Scientist: We have an 85-residue helical minibinder, and its target is a coiled-coil domain-containing protein from Anaeramoeba flamelloides. How does the starting design sit on it?

Target sequence: MQGLHQNLDQELFVCFQQYSSIEEIRKELFKNLNSGLYYLSQARFQMGRRSHTLNPLSFGNDLIASQRIRINQEEQISLQYQDELDNQENITSPKKIISRFGSTRTPRSLNNAQKSFQETLEVIVQLGEKQIELDQQIKRINSLKKKLDKKKNKKKNKKQIHEENFL

Starting binder: SSAFGGPDRLVRRFAAEFFRSIYAALLEFGRLGRELRRVARAFHEAIKKDPELLEYLRAAAEEEEDPEIAEELRELLELMEEMDR

Co-folded model of the target and the binder:
Amino acid sequence: MQGLHQNLDQELFVCFQQYSSIEEIRKELFKNLNSGLYYLSQARFQMGRRSHTLNPLSFGNDLIASQRIRINQEEQISLQYQDELDNQENITSPKKIISRFGSTRTPRSLNNAQKSFQETLEVIVQLGEKQIELDQQIKRINSLKKKLDKKKNKKKNKKQIHEENFL
Amino acid sequence: SSAFGGPDRLVRRFAAEFFRSIYAALLEFGRLGRELRRVARAFHEAIKKDPELLEYLRAAAEEEEDPEIAEELRELLELMEEMDR
């Protein structure tokens, strides 16, 4: 009796620690995600500034590309992006593409976004491992609860039969 | 909106690779249990609160000239829709 109650209390304590650990890992996951999104937004803004100007527009991209052939002062911008595409020609893996973008020509904010998102992937794996451990712990707790309920029912049934035999 | 996205083919490829990898991992781990699926949905909901990013990803899928990267972006959008279920 005491052994089963003490075992259940101990397993519940472990379960609370696992919930706390999972909550900390969830906070780290969203911290890394938010950091990655922040740096990706900065990278988009910084690249937009350099492409400047005339701007904006996904519609304008096709027209700007035509006009870029006609306008020499935009040639420097075109060559920059072409060089980055040429660096990608020999890469079969997107990870290798990102690694090559980590060179001196890649904005620091894009490198920081890469780091944050890579850490996000690592935290996702860690979270999955911890969730499996928690599920196993919950199964152990439920098994102990069933054992305690069986013993309570046996004790209750014995008491009830005993009382029925005495008036 | 997409005003930041014009000449960013490098940023588009970066986004396609990492978000597709992230969503594939979240869906795989979501199959391990209901609690991890809840975390995956919360992650997805946080991304959906950034409408500029969503517009950027959709525009990238339509505008990407490399057919392999365009397919990866479409797969990402399909994974994101699966997360909504």
């Amino acid at each position: 009796m005491q052994g089963l109650h003490q075992n259940l209390d101990q397993e519940l304590f472990v379960c609370f620690q696992q919930y706390s650990s999972i909550e900390e890992i969830r906070k780290e996951l969203f911290k890394n995600l938010n950091s990655g999104l922040y740096y990706l937004s900065q990278a988009r803004f910084q690249m937009g500034r350099r492409s400047h100007t005339l701007n904006p527009l996904s519609f304008g991209n096709d027209l700007i590309a035509s006009q870029r052939i006609r306008i020499n002062q935009e040639e420097q911008i075109s060559l920059q992006y072409q060089d980055e595409l040429d660096n990608q020609e020999n890469i079969t893996s997107p990870k290798k593409i990102i690694s090559r973008f980590g060179s001196t020509r890649t904005p620091r904010s894009l490198n920081n976004a890469q780091k944050s998102f890579q850490e996000t992937l690592e935290v996702i794996v860690q979270l999955g491992e911890k969730q499996i451990e928690l599920d196993q712990q919950i199964k152990r707790i439920n098994s102990l609860k069933k054992k305690l309920d069986k013993k309570k029912n046996k004790k209750k049934n014995k008491k009830q039969i005993h009382e029925e035999n005495f008036l | 909106s997409s005003a930041f996205g014009g000449p960013d083919r490098l940023v588009r490829r970066f986004a396609a690779e990492f978000f597709r990898s992230i969503y594939a991992a979240l869906l795989e781990f979501g199959r391990l249990g209901r609690e991890l699926r809840r975390v995956a949905r919360a992650f997805h909901e946080a991304i959906k609160k950034d409408p500029e990013l969503l517009e950027y990803l959709r525009a990238a899928a339509e505008e990407e000239e490399d057919p392999e990267i365009a397919e990866e972006l479409r797969e990402l959008l399909e994974l994101m829709e699966e997360m909504d279920r």

Colleague: It has no position on the target that the prediction can settle on. All the structures and binding effects we discuss are computed, not measured.

Scientist: The first mutant combines L10E and F14Y in binder helix 1 with A42P in helix 2. What happens?

Colleague: Predicted binding is weaker. Neither design docks reliably, so contacts can't say why. Proline tends to disrupt helices, but the charge at 10 or the hydroxyl at 14 could also contribute.

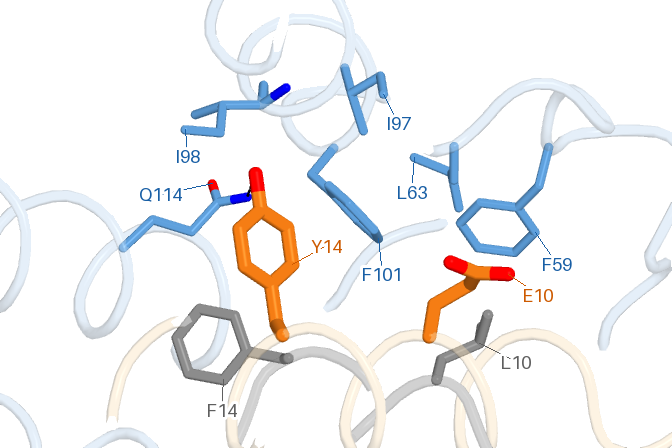
F14Y and L10E near target F59, F101 and Q114, with the parent overlaid on the mutant's pose; old side chains are gray, new ones orange and target residues blue. The close-ups each come from a single predicted structure, whose polar contacts are dashed; the discussion ignores those that don't recur across predictions.

Scientist: What about F18N alone, in helix 1?

Colleague: Predicted affinity is about the same, and the starting design remains the parent. A large aromatic becomes a small amide, but with both poses uncertain, this says little about what the position needs in a bound complex.

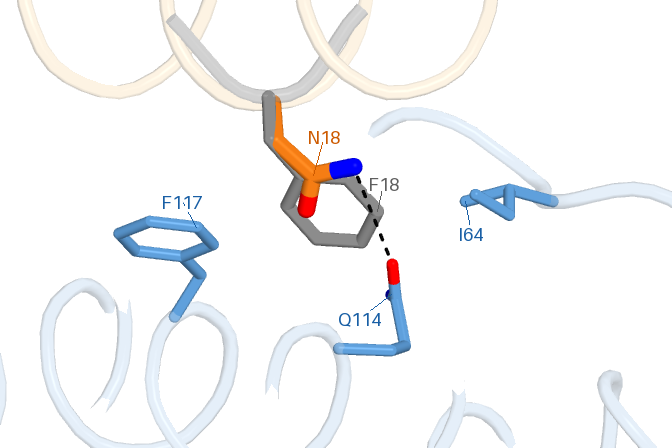
F18N with target I64, Q114 and F117, the parent overlaid on the mutant's pose.

Scientist: And A3F, in the binder's N-terminal loop?

Colleague: Predicted affinity falls. The added ring brings no defined binding mode, and there are no dependable contacts to explain the drop.

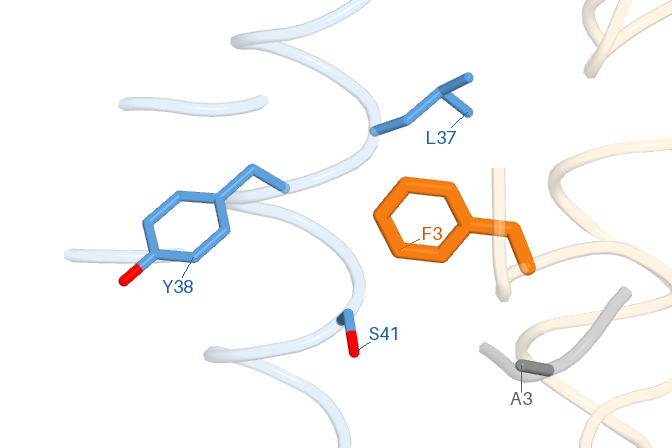
A3F with target L37, Y38 and S41, the parent overlaid on the mutant's pose.

Scientist: Next come E17N, I22E and F29R in helix 1, with A42V in helix 2.

Colleague: This mutant is predicted to bind more weakly, and it is as unplaced as the parent. Putting charges at 22 and 29 may spoil a hydrophobic helix face, though the edits can't be separated.

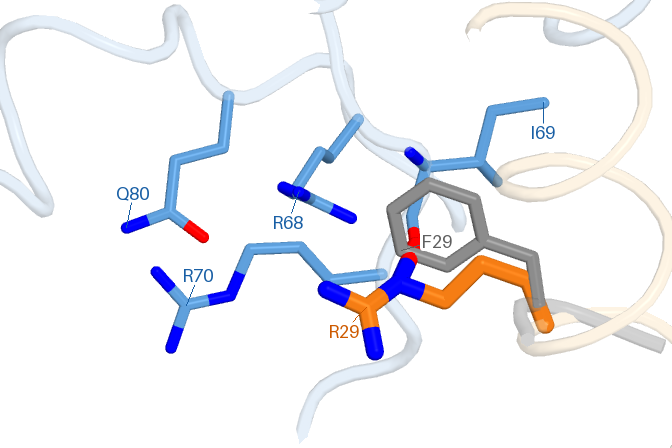
F29R with target R68, I69, R70 and Q80, the parent overlaid on the mutant's pose.

Scientist: How do F19S and I22N in helix 1 fare with L36K in helix 2?

Colleague: They give weaker predicted binding. Each makes a hydrophobic side chain polar or charged, which could cost either folding or binding surface. The docking is too uncertain to tell.

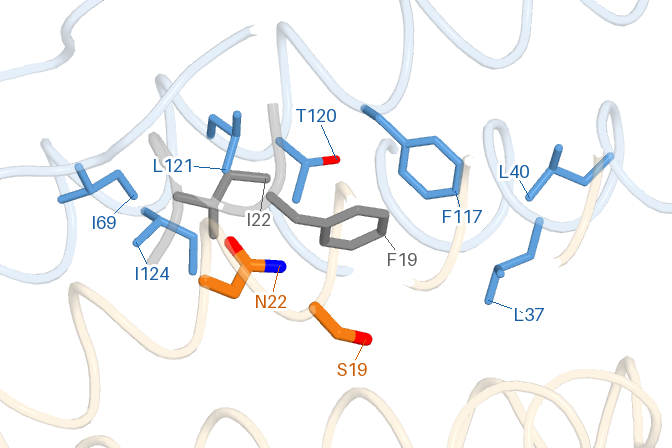
I22N and F19S with target L37, L40, F117, T120 and L121.

Scientist: What does L53M do, in helix 3?

Colleague: It lowers predicted affinity. Methionine is similar in size to leucine but unbranched and more flexible. Neither version has a trustworthy pose, so the cause is unclear.

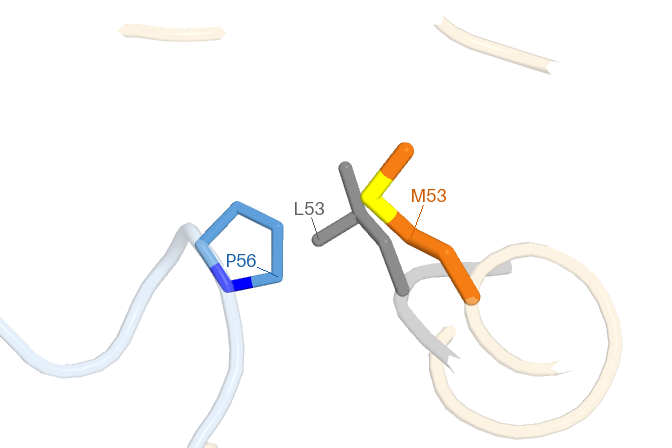
L53M beside target P56, the parent overlaid on the mutant's pose.

Scientist: Suppose the start of helix 1 takes G6S, R9S, L10E and V11A.

Colleague: Predicted binding is weaker, still without a settled placement. The stretch loses hydrophobic bulk and becomes more acidic, but no single edit can be blamed.

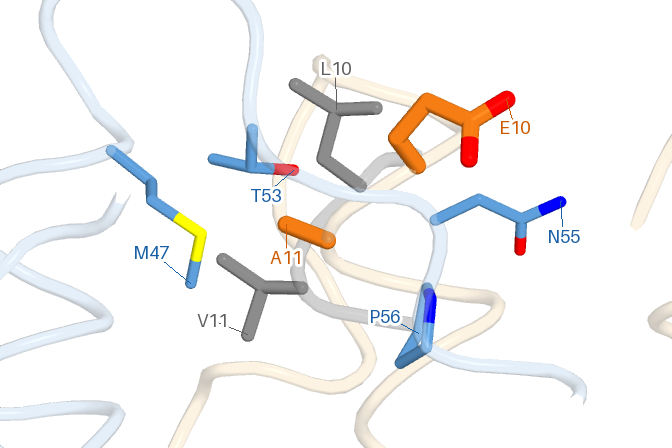
L10E and V11A with target M47, T53, N55 and P56, the parent overlaid on the mutant's pose.

Scientist: And F14S in helix 1, with E35Y and V39F in helix 2?

Colleague: Predicted affinity drops. One helix loses an aromatic ring while the other gains two, and no credible interface appears to account for the result.

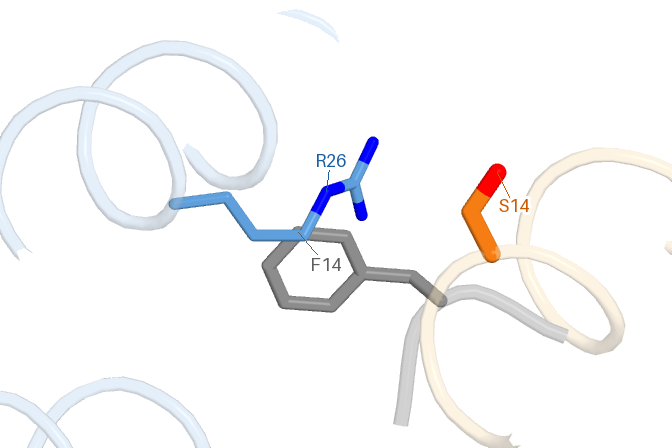
F14S near target R26, the parent overlaid on the mutant's pose.

Scientist: Does R13T, in helix 1, make a difference?

Colleague: Predicted binding is essentially unchanged. The binder is unplaced with or without that positive charge, and the edit is not kept.

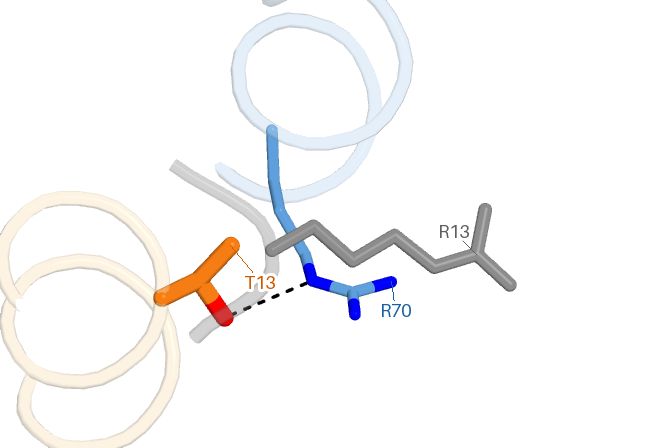
R13T near target R70, the parent overlaid on the mutant's pose.

Scientist: What if A3F in the loop is joined by R9I and L10A in helix 1?

Colleague: The predicted affinity is lower. A3F was already unfavorable alone, and without a defined pose the effects of the other two remain unknown.

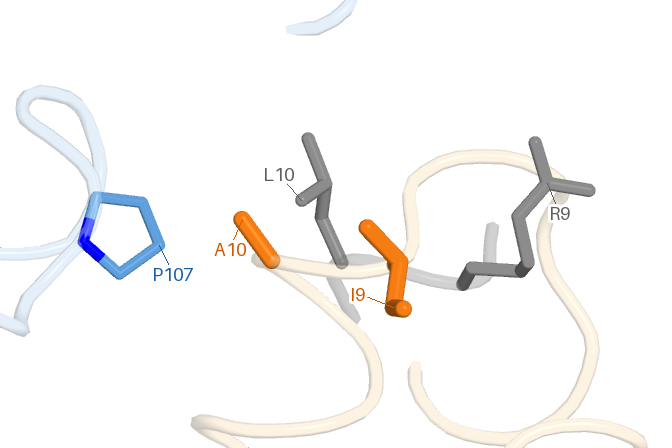
L10A and R9I near target P107, the parent overlaid on the mutant's pose.

Scientist: Now take S2N in the N-terminal loop, L36S in helix 2 and E72D in helix 4.

Colleague: Predicted binding is stronger, and this mutant becomes the parent. Where there was no reliable pose, there is now one to read. Binder S36 grazes target Q131, while N2 and D72 have no consistent target partner. A small polar residue may fit beside that glutamine more easily than leucine, but the three edits come together and share the credit.

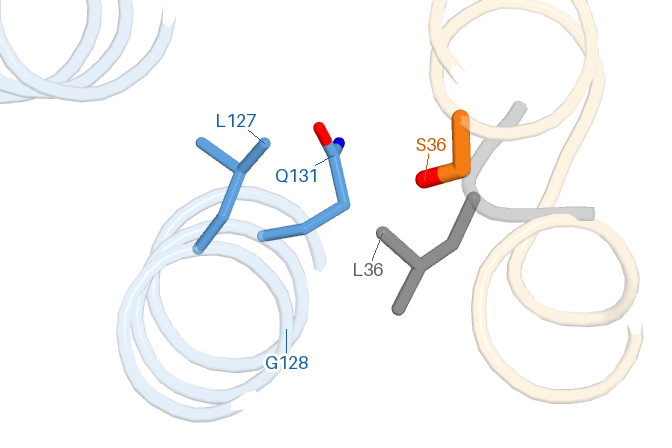
L36S with target L127, G128 and Q131.

Scientist: How does A3F behave on this parent?

Colleague: Again predicted affinity falls. Binder A3 makes no lasting contact with the target, yet with phenylalanine there the pose becomes uncertain. No lost contact at that position explains it. Perhaps a large hydrophobic group on a loose end encourages competing placements.

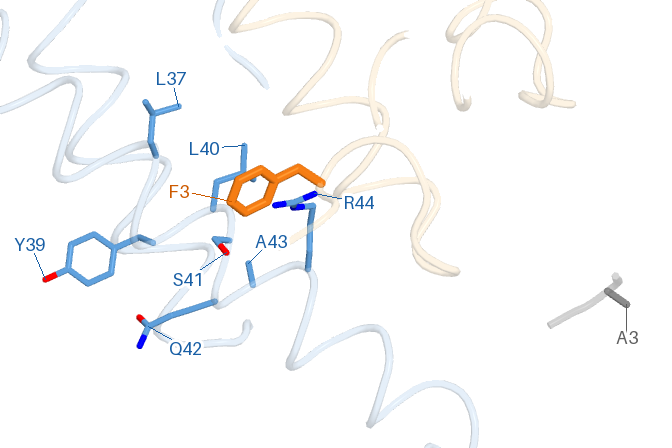
A3F with target L37, L40, S41 and R44, the mutant overlaid on the parent's pose.

Scientist: What about I47V, in helix 2?

Colleague: Predicted affinity rises sharply, so V47 is carried forward. Both isoleucine and valine rest against target L33, and binder A46 actually loses its contact with target F30. The contacts therefore don't explain so large a gain. Valine keeps the branched hydrophobic character with one carbon fewer, which might let the helix seat more comfortably.

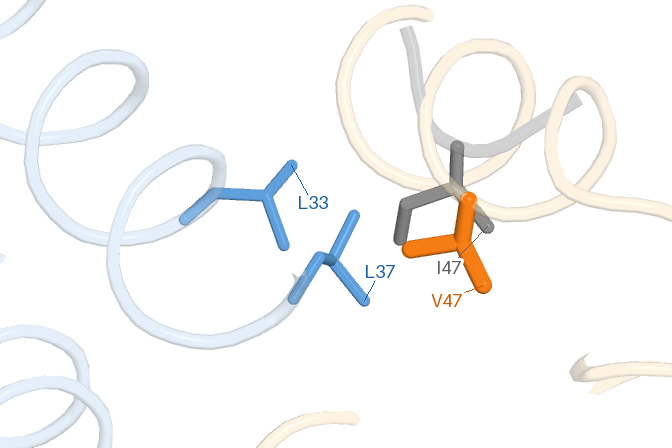
I47V with target L33 and L37.

Scientist: And L10E by itself, in helix 1?

Colleague: Predicted binding is much weaker. Binder L10 lies against target M47. Glutamate still reaches that methionine, but the pose moves. The likely problem is a carboxylate, which is costly to strip of water, placed against a nonpolar partner. That would also fit the earlier mutants carrying L10E.

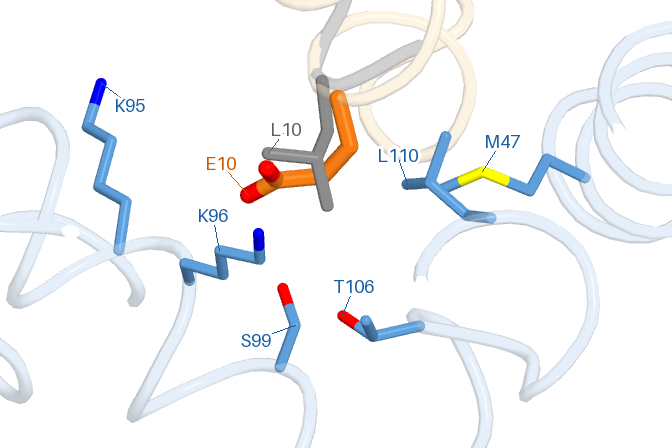
L10E with target M47, K95, K96 and L110, the parent overlaid on the mutant's pose.

Scientist: Next are F14Y and L26Y in helix 1, plus Y56H in helix 3.

Colleague: Predicted affinity falls steeply. In the parent, binder F14 nestles among target L110, A113, Q114 and F117, binder L26 meets target I124, and binder Y56 lies along target R44. The mutant no longer docks convincingly. The tyrosines may push hydroxyls into largely nonpolar sites, and histidine offers the arginine a smaller ring. Any of these could be responsible.

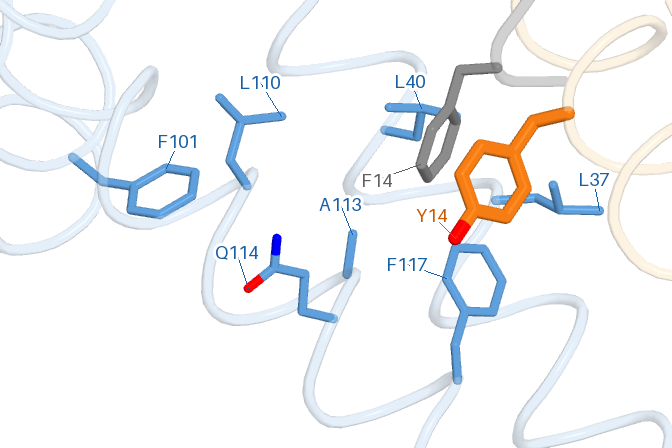
F14Y with target L40, F101, L110, A113, Q114 and F117.

Scientist: How about F4P and F18A in helix 1, with V39A in helix 2?

Colleague: That gives far weaker predicted binding, and the defined pose disappears. Binder F4 has no regular partner in the parent, but binder F18 covers target Q114, F117, Q118 and L121, and binder V39 touches target R26. Alanines would plausibly leave gaps at both sites, and proline may disturb the helix start. F18N made little difference earlier, but that parent had no defined interface to lose.

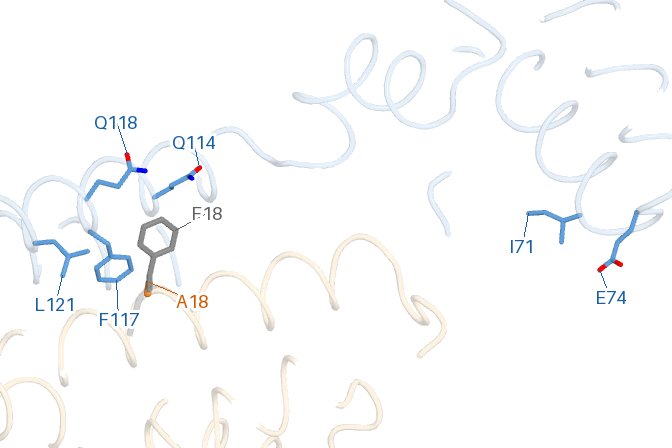
F18A with target Q114, F117, Q118 and L121.

Scientist: What comes of F29L, in helix 1?

Colleague: Stronger predicted binding, and the mutant takes over as parent. Phenylalanine touches target L127 and G128, whereas leucine keeps L127 and the binder shifts. Binder E17 now meets target I64, binder R20 hydrogen-bonds to target S66, and binder E35 reaches target Y19, while binder L32 leaves target I132. A smaller side chain that is still hydrophobic may let the helices settle differently. The earlier mutant with arginine here is consistent with a nonpolar preference, though it had other edits.

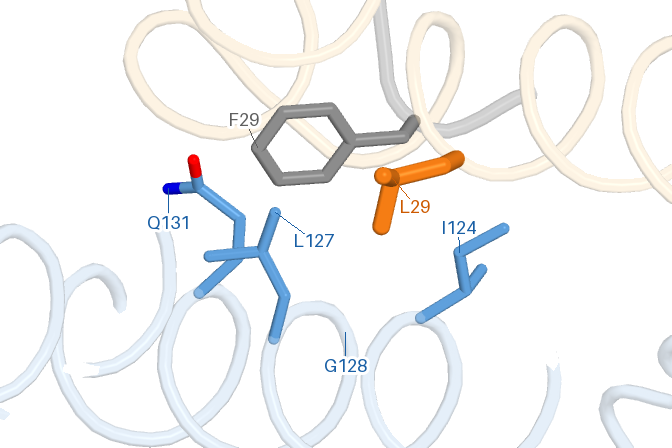
F29L with target I124, L127, G128 and Q131.

Scientist: And P7R, L10F and F14I in helix 1, together with A46H in helix 2?

Colleague: Predicted affinity rises, and all four are kept. Binder R7 retains proline's contacts with target M47 and S51 but loses L54. Binder F10 keeps target F59 and gives up M47. Binder F14 was touching target L40, F101, L110, A113, Q114 and F117, and isoleucine holds only L110. Binder A46, which in this parent touches target F30 again, becomes a histidine that also reaches target L33 and hydrogen-bonds to target N34.

Elsewhere, binder A15 gains target L40, binder V11 loses target R44, and the bond from binder R20 to target S66 goes. The histidine's new interactions may offset these losses, and positions 10 and 14 stay hydrophobic, but no edit is isolated.

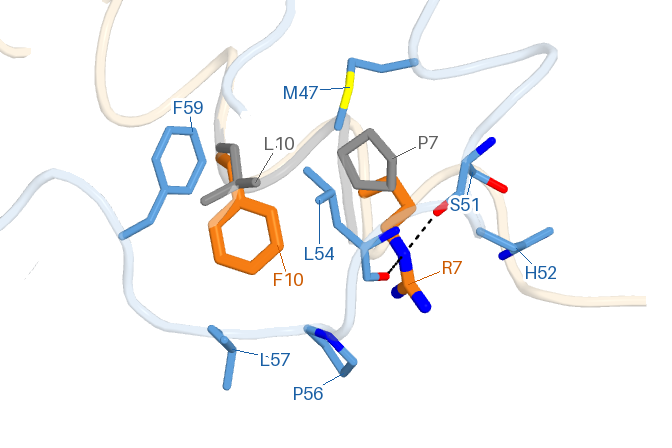
P7R and L10F with target M47, S51, L54 and F59.

Scientist: Which design comes out best overall?

Colleague: That last mutant, which carries S2N, P7R, L10F, F14I, F29L, L36S, A46H, I47V and E72D. Its predicted binding is far stronger than the starting design's, and its interface is confidently modelled.

Final binder: SNAFGGRDRFVRRIAAEFFRSIYAALLELGRLGRESRRVARAFHEHVKKDPELLEYLRAAAEEEEDPEIAEDLRELLELMEEMDR

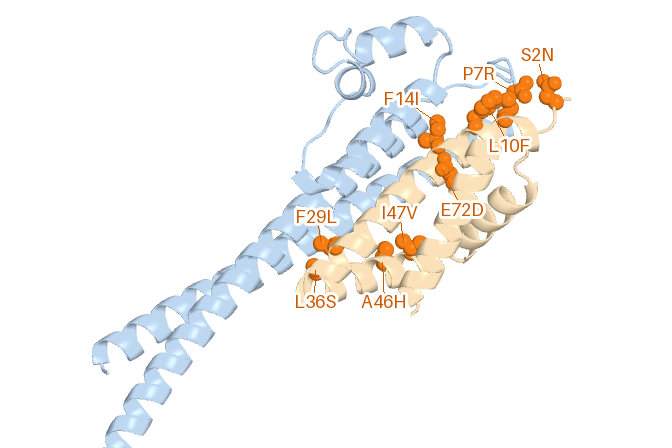
The final complex, with the target pale blue, the binder pale orange and side chains that differ from the start as orange spheres.

Scientist: So what does this target want from a binder?

Colleague: The predictions favor a long, mostly hydrophobic face on helix 1. Binder F10 meets target F59, binder V11 and I14 meet target L110, and binder F18, F19 and I22 gather around target F117. Binder A25, L26 and L29 then cover target I124.

On helix 2, they favor nonpolar side chains such as binder V39 against target R26 and L127, and binder F43 against target L29, F30 and L33. Polar residues suit the edges: binder E35 and S36 form backbone hydrogen bonds with target Q131, binder R38 makes a salt bridge with target E23, and binder H46 bonds to target N34. From helix 3, binder L53 and Y56 rest on target L37 and R44.

The clearest single-edit gains in predicted affinity come from trimming hydrophobic residues, to leucine at 29 and valine at 47, although V47 is not among the final design's steady contacts. The predictions disfavor glutamate at 10 and phenylalanine at 3. Less directly, since the evidence comes from combined edits, they discourage polar groups along the hydrophobic face and alanines at 18 and 39. Binder R20 and R38 also sit close to target R68 and R26 respectively, so more positive charge there is expected to be unhelpful.